Interviewer: How does a small helical binder cover a surface that mixes aromatic rings, positive charges and exposed backbone? That is the problem at this site on KorC, a bacterial transcriptional regulator.

The target sequence is: MEENKSYPPTIRPECFLSYGAGWVRPTPQEIRSLLGIVGLNGSQVASLTGVKDSRQVRRWIGGDALISFAAWAILVDYAGFGKIWAV

The starting minibinder, 72 residues long, is: SEKEIYDIIKELLEIADSVESAKDNYRAVVRLLKLSYKDAKSEKMKRILIKMGKVLDKMFKKRKKELEKLEQ

Predicted complex (target, then binder):
């Protein structure tokens, strides 16, 4: 992995690998950490990732639903950590 | 790679436990494919992304029917 930014200490660096390079699905706590960096509310996160509404975002944070790689990758790119899907 | 995109699609549909979750995952992959298409540097990559969109649609239709059957 070529790195041009520090990853936040609250999120395991394996969460920033591409899917085929050993990507690890973030925990609800790690999702909350990334959303804090992104600074968007739940509706804005839903709009950005394509999901229907903020209820799904709350389910990711609450641990009631798994976040998809696609949704996570879009948020990672928005946060400024790069495109993990484009390798 | 085309295989990696296929595996992403497969995983996203398999983790869905409801029709609504599958629809959300489908929309997220569509968004990712559109972003990838916008950034694609070659016509070959653009053709692969279009092909994968068709694969996504086919796999989503199949998965949606499976989940609808379980929810009956």
């Amino acid at each position: 992995m070529e790195e041009n930014k520090s990853y936040p200490p609250t999120i395991r660096p394996e969460c920033f690998l591409s899917y085929g390079a050993g990507w690890v699905r973030p925990t609800p706590q790690e999702i909350r950490s990334l959303l804090g960096i992104v600074g968007l509310n739940g509706s804005q996160v839903a709009s950005l990732t394509g999901v229907k509404d903020s209820r799904q975002v709350r389910r990711w944070i609450g641990g009631d639903a798994l976040i998809s790689f696609a949704a996570w990758a879009i948020l990672v790119d928005y946060a400024g950590f790069g495109k993990i899907w484009a390798v | 790679s085309e295989k990696e995109i296929y595996d992403i699609i497969k995983e996203l549909l398999e983790i869905a436990d409801s029709v609504e979750s599958a629809k959300d995952n489908y929309r997220a992959v569509v968004r990712l494919l559109k972003l990838s298409y916008k950034d694609a540097k070659s016509e070959k990559m653009k053709r692969i992304l279009i092909k994968m969109g068709k694969v996504l649609d086919k796999m989503f239709k199949k998965r949606k029917k499976e989940l609808e059957k379980l929810e009956q």

Designer: It has to bury nonpolar surface without leaving polar groups short of partners. All the structures and binding effects discussed here are computed, not measured. Each design mutates the best binder so far, which we call the reference.

Interviewer: Imagine a design that differs from the start only by p.Ile8Met. How does its affinity compare?

Designer: Its predicted affinity is higher, so it becomes the reference. Both side chains, in helix 1, rest against the target's Tyr19 and Phe69, but unbranched methionine may adapt better to those rings. Elsewhere, the binder's Glu11 gains a hydrogen bond to Tyr19, while its Ser36 loses one to target Trp85.

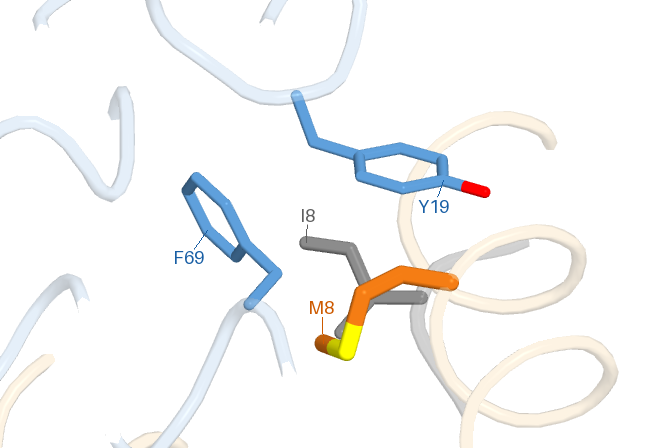
The p.Ile8Met site, with the old side chain gray, the new one orange, and target Tyr19 and Phe69 blue. The close-ups each come from a single predicted structure, whose polar contacts are dashed; the discussion ignores those that don't recur across predictions.

Interviewer: True or false: p.Glu20Gln with p.Asp24Ala binds less tightly than the reference.

Designer: True, far less tightly in the prediction. In helix 2, Gln20 removes a negative charge near target Asp53, while Ala24 still touches target Val51 but loses the hydrogen bond to the backbone of target Lys52. That loss may outweigh any relief from repulsion, though the two effects cannot be separated.

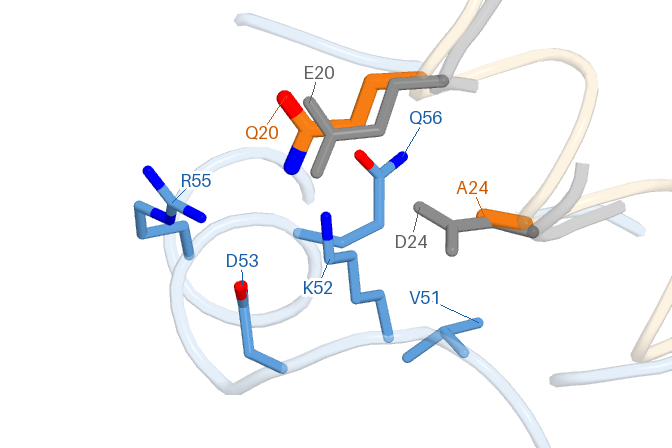
Mutations p.Glu20Gln and p.Asp24Ala, with target Val51, Lys52 and Asp53.

Interviewer: Would p.Leu32Phe hurt how the binder sticks?

Designer: Yes, it is predicted to hurt. Leu32 in helix 2 sits against the target's Phe69, Ala70 and Trp85. Phenylalanine keeps those partners and reaches target Ala73, but binder Ala28 loses touch with target Ala71. The larger ring may prop the helix away.

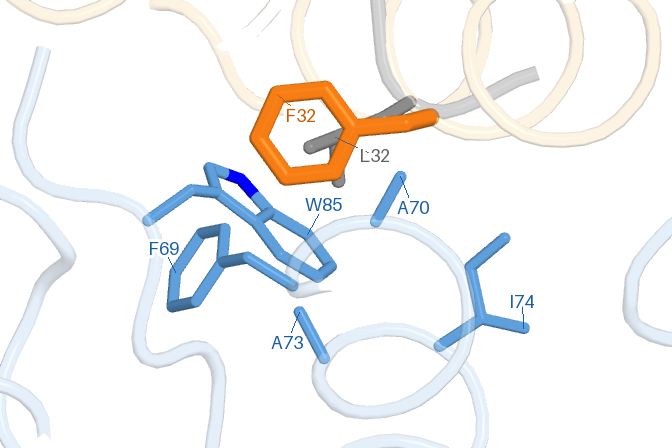
Mutation p.Leu32Phe among target Phe69, Ala70, Ala73 and Trp85.

Interviewer: In your opinion, does p.Asp7Ile push affinity up or down?

Designer: Down, by a large computed margin. Either residue at this helix 1 position only grazes target Tyr19, so the contacts do not explain the drop.

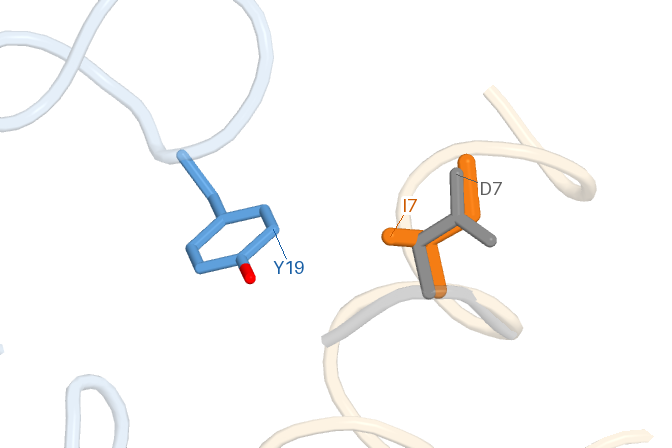
Mutation p.Asp7Ile beside target Tyr19.

Interviewer: Tighter or looser after p.Glu11Asp?

Designer: Tighter, as modelled, and the mutation is carried forward. Glu11 in helix 1 leans on target Tyr19, hydrogen-bonds to it and forms a salt bridge with target Arg25. Aspartate keeps only the salt bridge. Perhaps the shorter side chain holds that charge pair at less cost in flexibility.

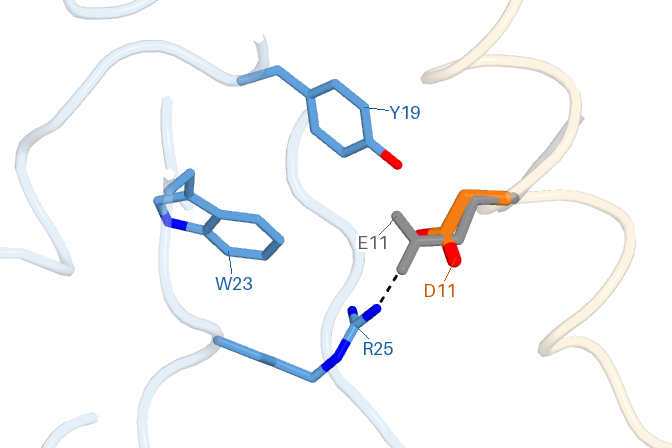
Mutation p.Glu11Asp with target Tyr19, Trp23 and Arg25.

Interviewer: Picture the reference with p.Ser1Tyr and p.Asp24Tyr. How does that compare?

Designer: Much lower affinity is expected. At the binder's tip, Tyr1 settles against target Val87, which serine only brushes. Tyr24 lies against target Val51 and Lys52 but lacks aspartate's backbone hydrogen bond. The extra surface may be a poor exchange for that bond, although either mutation could be responsible.

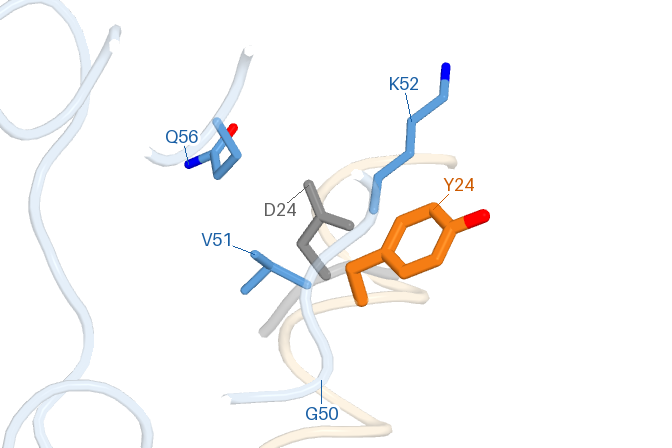
Mutation p.Asp24Tyr near target Val51 and Lys52.

Interviewer: True or false: p.Met8Leu weakens binding.

Designer: True, and the predicted loss is large. Leucine still meets target Tyr19 and Phe69, but like isoleucine it is branched and may fit them awkwardly. Farther away, binder Asp17 loses its salt bridge to target Arg59, and binder Ala28 leaves target Ala71, although binder Ser36 regains its hydrogen bond.

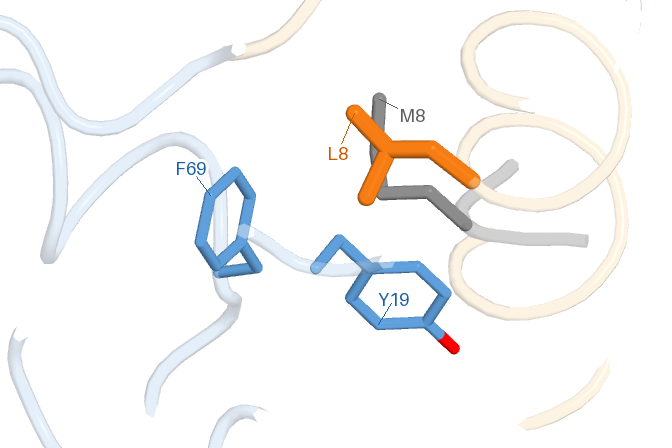
Mutation p.Met8Leu against target Tyr19 and Phe69.

Interviewer: Would p.Glu4Met together with p.Asp24Val hurt?

Designer: Yes, it is predicted to hurt badly. Residue 4 in helix 1 switches from target Gly20 to Val87. Val24 touches target Val51 and Gln56 without the bond to Lys52, and the salt bridges to target Arg25 and Arg59 disappear. Lost polar contacts are a plausible cause, but neither mutation can be singled out.

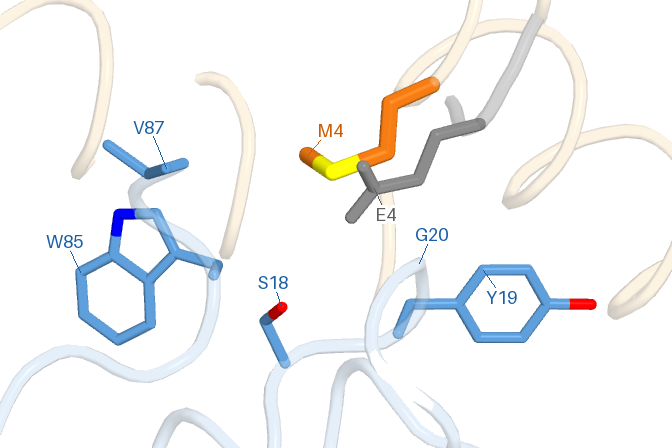
Mutation p.Glu4Met with target Tyr19, Gly20 and Val87.

Interviewer: Which way do you think p.Ser36Met moves affinity?

Designer: Up, according to the prediction, making this the new reference. Ser36 in helix 2 hardly reaches target Trp85, whereas methionine lies against it and probably buries more of the ring. Binder Ile15 also gains contact with target Arg25.

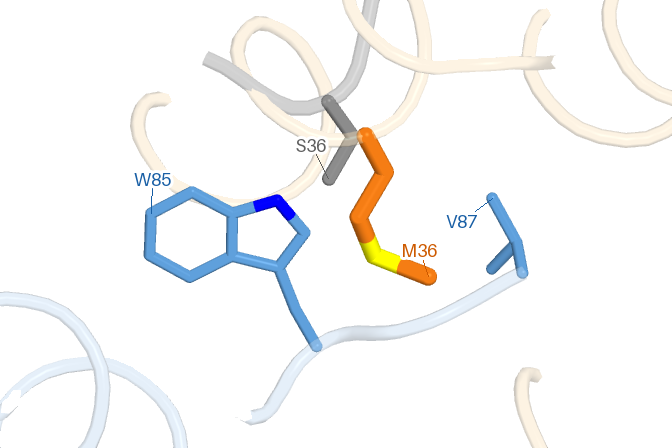
Mutation p.Ser36Met beside target Trp85 and Val87.

Interviewer: Is binding tighter or looser with p.Ile15Met?

Designer: Looser, as computed. This helix 1 position touches target Arg25, Leu66 and Ser68 either way. However, binder Asp11 trades its Arg25 salt bridge for contact with target Tyr19, and binder Asp17 and Ser21 let go of target Arg59. Isoleucine's stiffer shape may support that polar network.

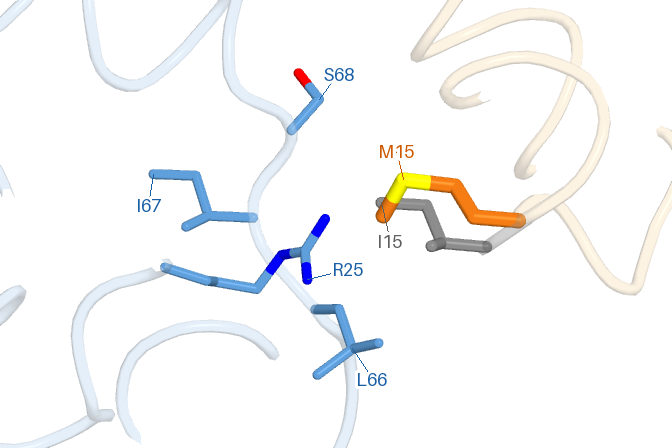
Mutation p.Ile15Met with target Arg25, Leu66 and Ser68.

Interviewer: Suppose the only differences are p.Asp11Gln and p.Met36Val. Where does affinity stand?

Designer: Far below the reference, in the model. Neutral Gln11 rests on target Tyr19 and gives up the salt bridge to target Arg25, while Val36 keeps contact with target Trp85 and adds Val87. The missing charge is a reasonable suspect, but the shorter, branched valine may contribute.

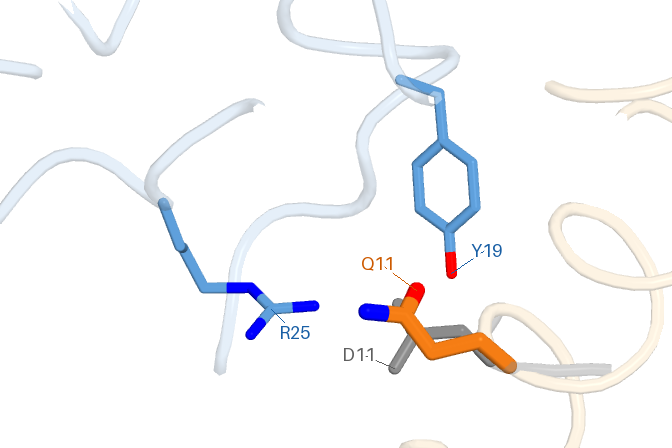
Mutation p.Asp11Gln with target Tyr19 and Arg25.

Interviewer: True or false: the p.Ala40Tyr design binds less tightly.

Designer: True, with a steep predicted decline. Ala40, in a binder loop, has no lasting contact with the target. Tyrosine adds a hydrogen bond to the backbone of target Val87, while binder Arg31 loses contact with target Thr49. Those small changes do not readily account for so large an effect.

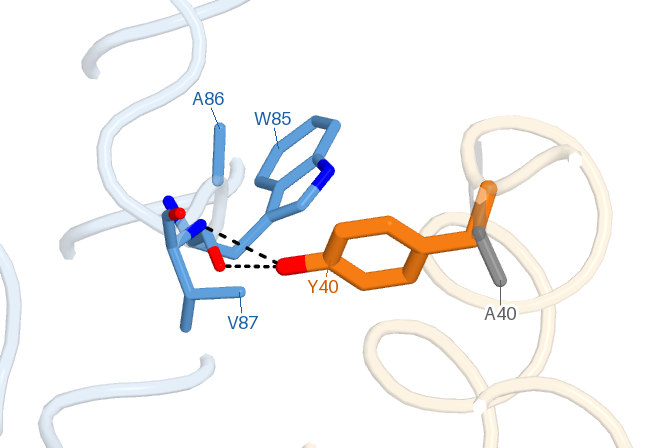
Mutation p.Ala40Tyr near target Trp85, Ala86 and Val87.

Interviewer: Would p.Arg31Tyr harm the binder's grip?

Designer: Yes, severe harm is predicted. From helix 2, Arg31 hydrogen-bonds to the backbone of target Ser47 and Leu48 and lies along Thr49 and Gly50. Tyrosine exchanges all that for contact with target Ile74, and binder Ala28 parts from target Ala71. The ring presumably cannot match arginine's flexible reach and array of hydrogen-bond donors.

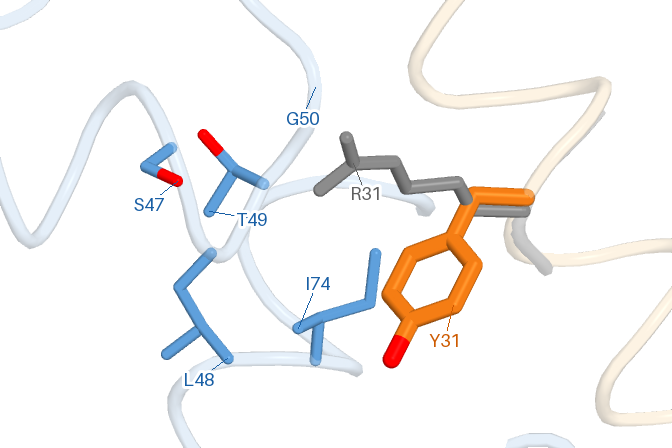
Mutation p.Arg31Tyr with target Ser47, Leu48, Thr49, Gly50 and Ile74.

Interviewer: What is your view of p.Leu12Ser with p.Ala28Ser, up or down?

Designer: Up in predicted affinity, and both mutations join the reference. Leu12 in helix 1 contacts target Ser68 and Ala70, whereas serine just skims Ser68. In helix 2, Ser28 stays against target Ala71 and adds a hydrogen bond to the backbone of target Thr49. That bond may drive the gain, but the credit belongs to the pair.

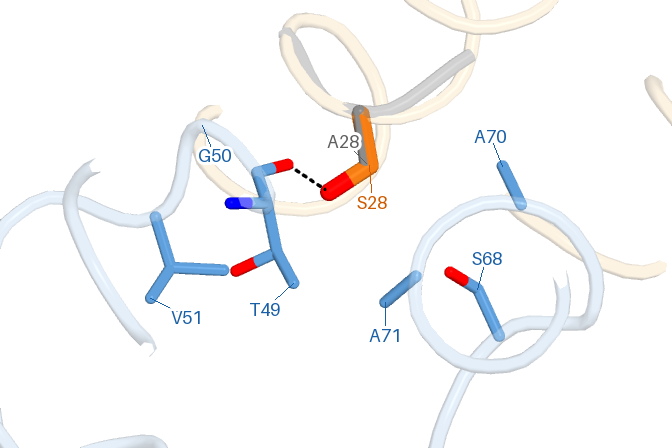
Mutation p.Ala28Ser near target Thr49 and Ala71.

Interviewer: Tighter or looser after p.Glu4His?

Designer: Neither, really, in the prediction, so the reference keeps Glu4. Both side chains touch target Gly20, which suggests that this contact needs no negative charge. Binder Met45 loses touch with target Val87 at no evident cost.

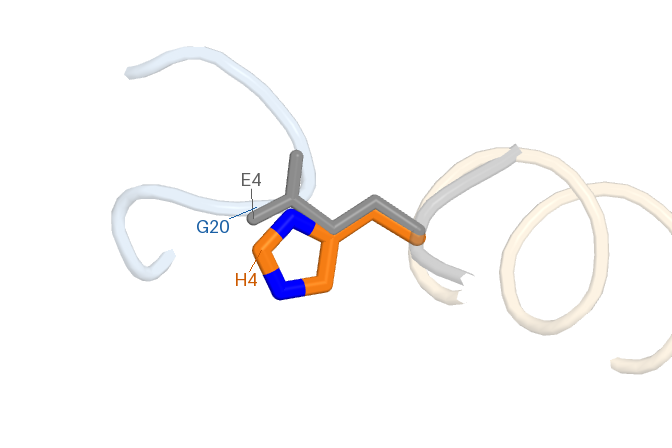
Mutation p.Glu4His beside target Gly20.

Interviewer: Imagine p.Met8Tyr as the only change. How does affinity compare?

Designer: It is predicted to be comparable, and Met8 stays. Tyrosine also sits against target Tyr19 and Phe69, where ring-to-ring contact may serve as well as pliable methionine. Binder Glu4 gains hydrogen bonds to the target backbone at Tyr19 and Gly20, while binder Asp39 loses one to target Trp85.

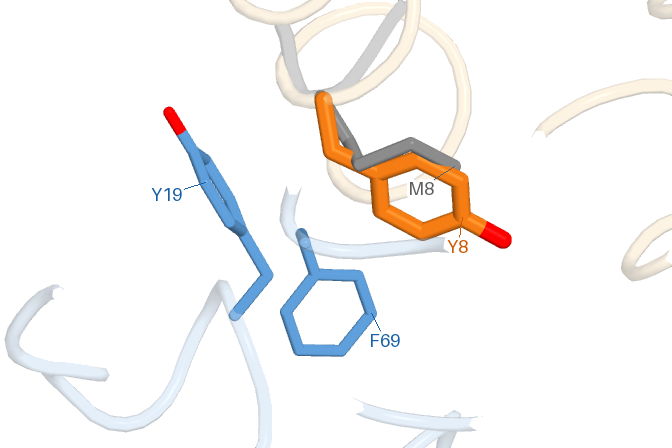
Mutation p.Met8Tyr against target Tyr19 and Phe69.

Interviewer: True or false: p.Asp7Asn with p.Asp39Tyr loosens binding.

Designer: False; modelled binding is roughly equal, and the reference stands. Asn7, like aspartate, scarcely meets target Tyr19. In helix 2, Asp39 has a salt bridge to target Lys83 and a hydrogen bond to target Trp85, while tyrosine rests against both. Packing may replace the polar bonds, or the two mutations may offset each other.

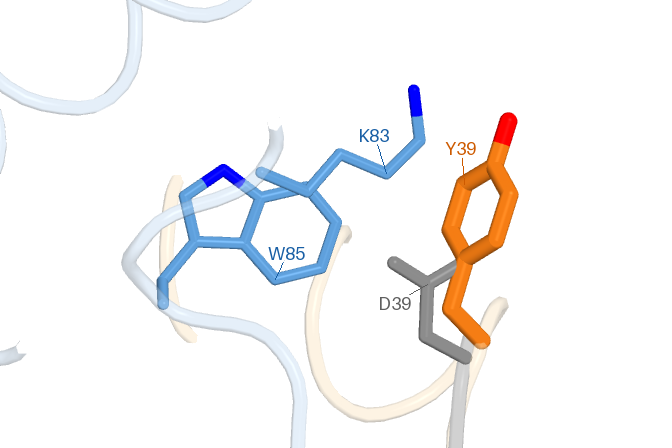
Mutation p.Asp39Tyr with target Lys83 and Trp85.

Interviewer: Which design ranks highest overall?

Designer: The one carrying p.Ile8Met, p.Glu11Asp, p.Leu12Ser, p.Ala28Ser and p.Ser36Met. It is predicted to bind far better than the start, and its interface is modelled with confidence.

Its sequence is: SEKEIYDMIKDSLEIADSVESAKDNYRSVVRLLKLMYKDAKSEKMKRILIKMGKVLDKMFKKRKKELEKLEQ

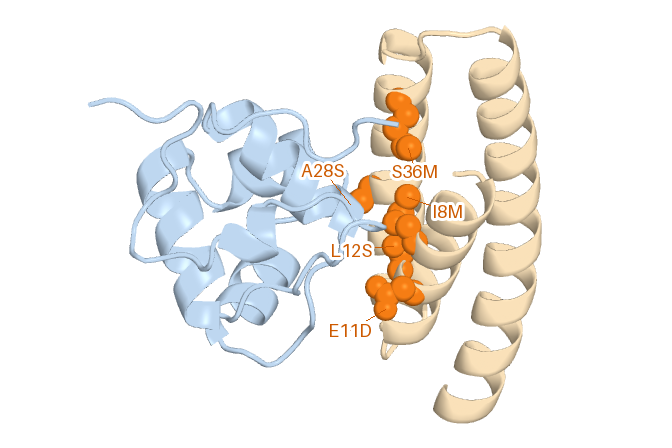
The whole final complex, with the target pale blue, the binder pale orange and side chains that differ from the start as orange spheres.

Interviewer: So what does this target want from a binder?

Designer: Along helix 1, the predictions favor methionine or tyrosine at position 8 against target Tyr19 and Phe69, a short acidic residue at 11 facing target Arg25, and isoleucine at 15. Along helix 2, they favor side chains that hydrogen-bond to the target's backbone: Arg31 most clearly, with Asp24 and Ser28 supported only by paired mutations, the latter alongside Ser12. Binder Leu32 and Met36 supply nonpolar cover for target Trp85, while positions 4 and 39 appear more tolerant.

The predictions disfavor leucine or isoleucine at binder position 8, isoleucine at 7, methionine at 15, and the aromatic replacements at 31, 32 and 40. Every design that replaces Asp24 also fares much worse. Overall, they favor side chains that fit the target's rings while preserving the backbone hydrogen bonds and the salt bridges to target Arg25 and Arg59.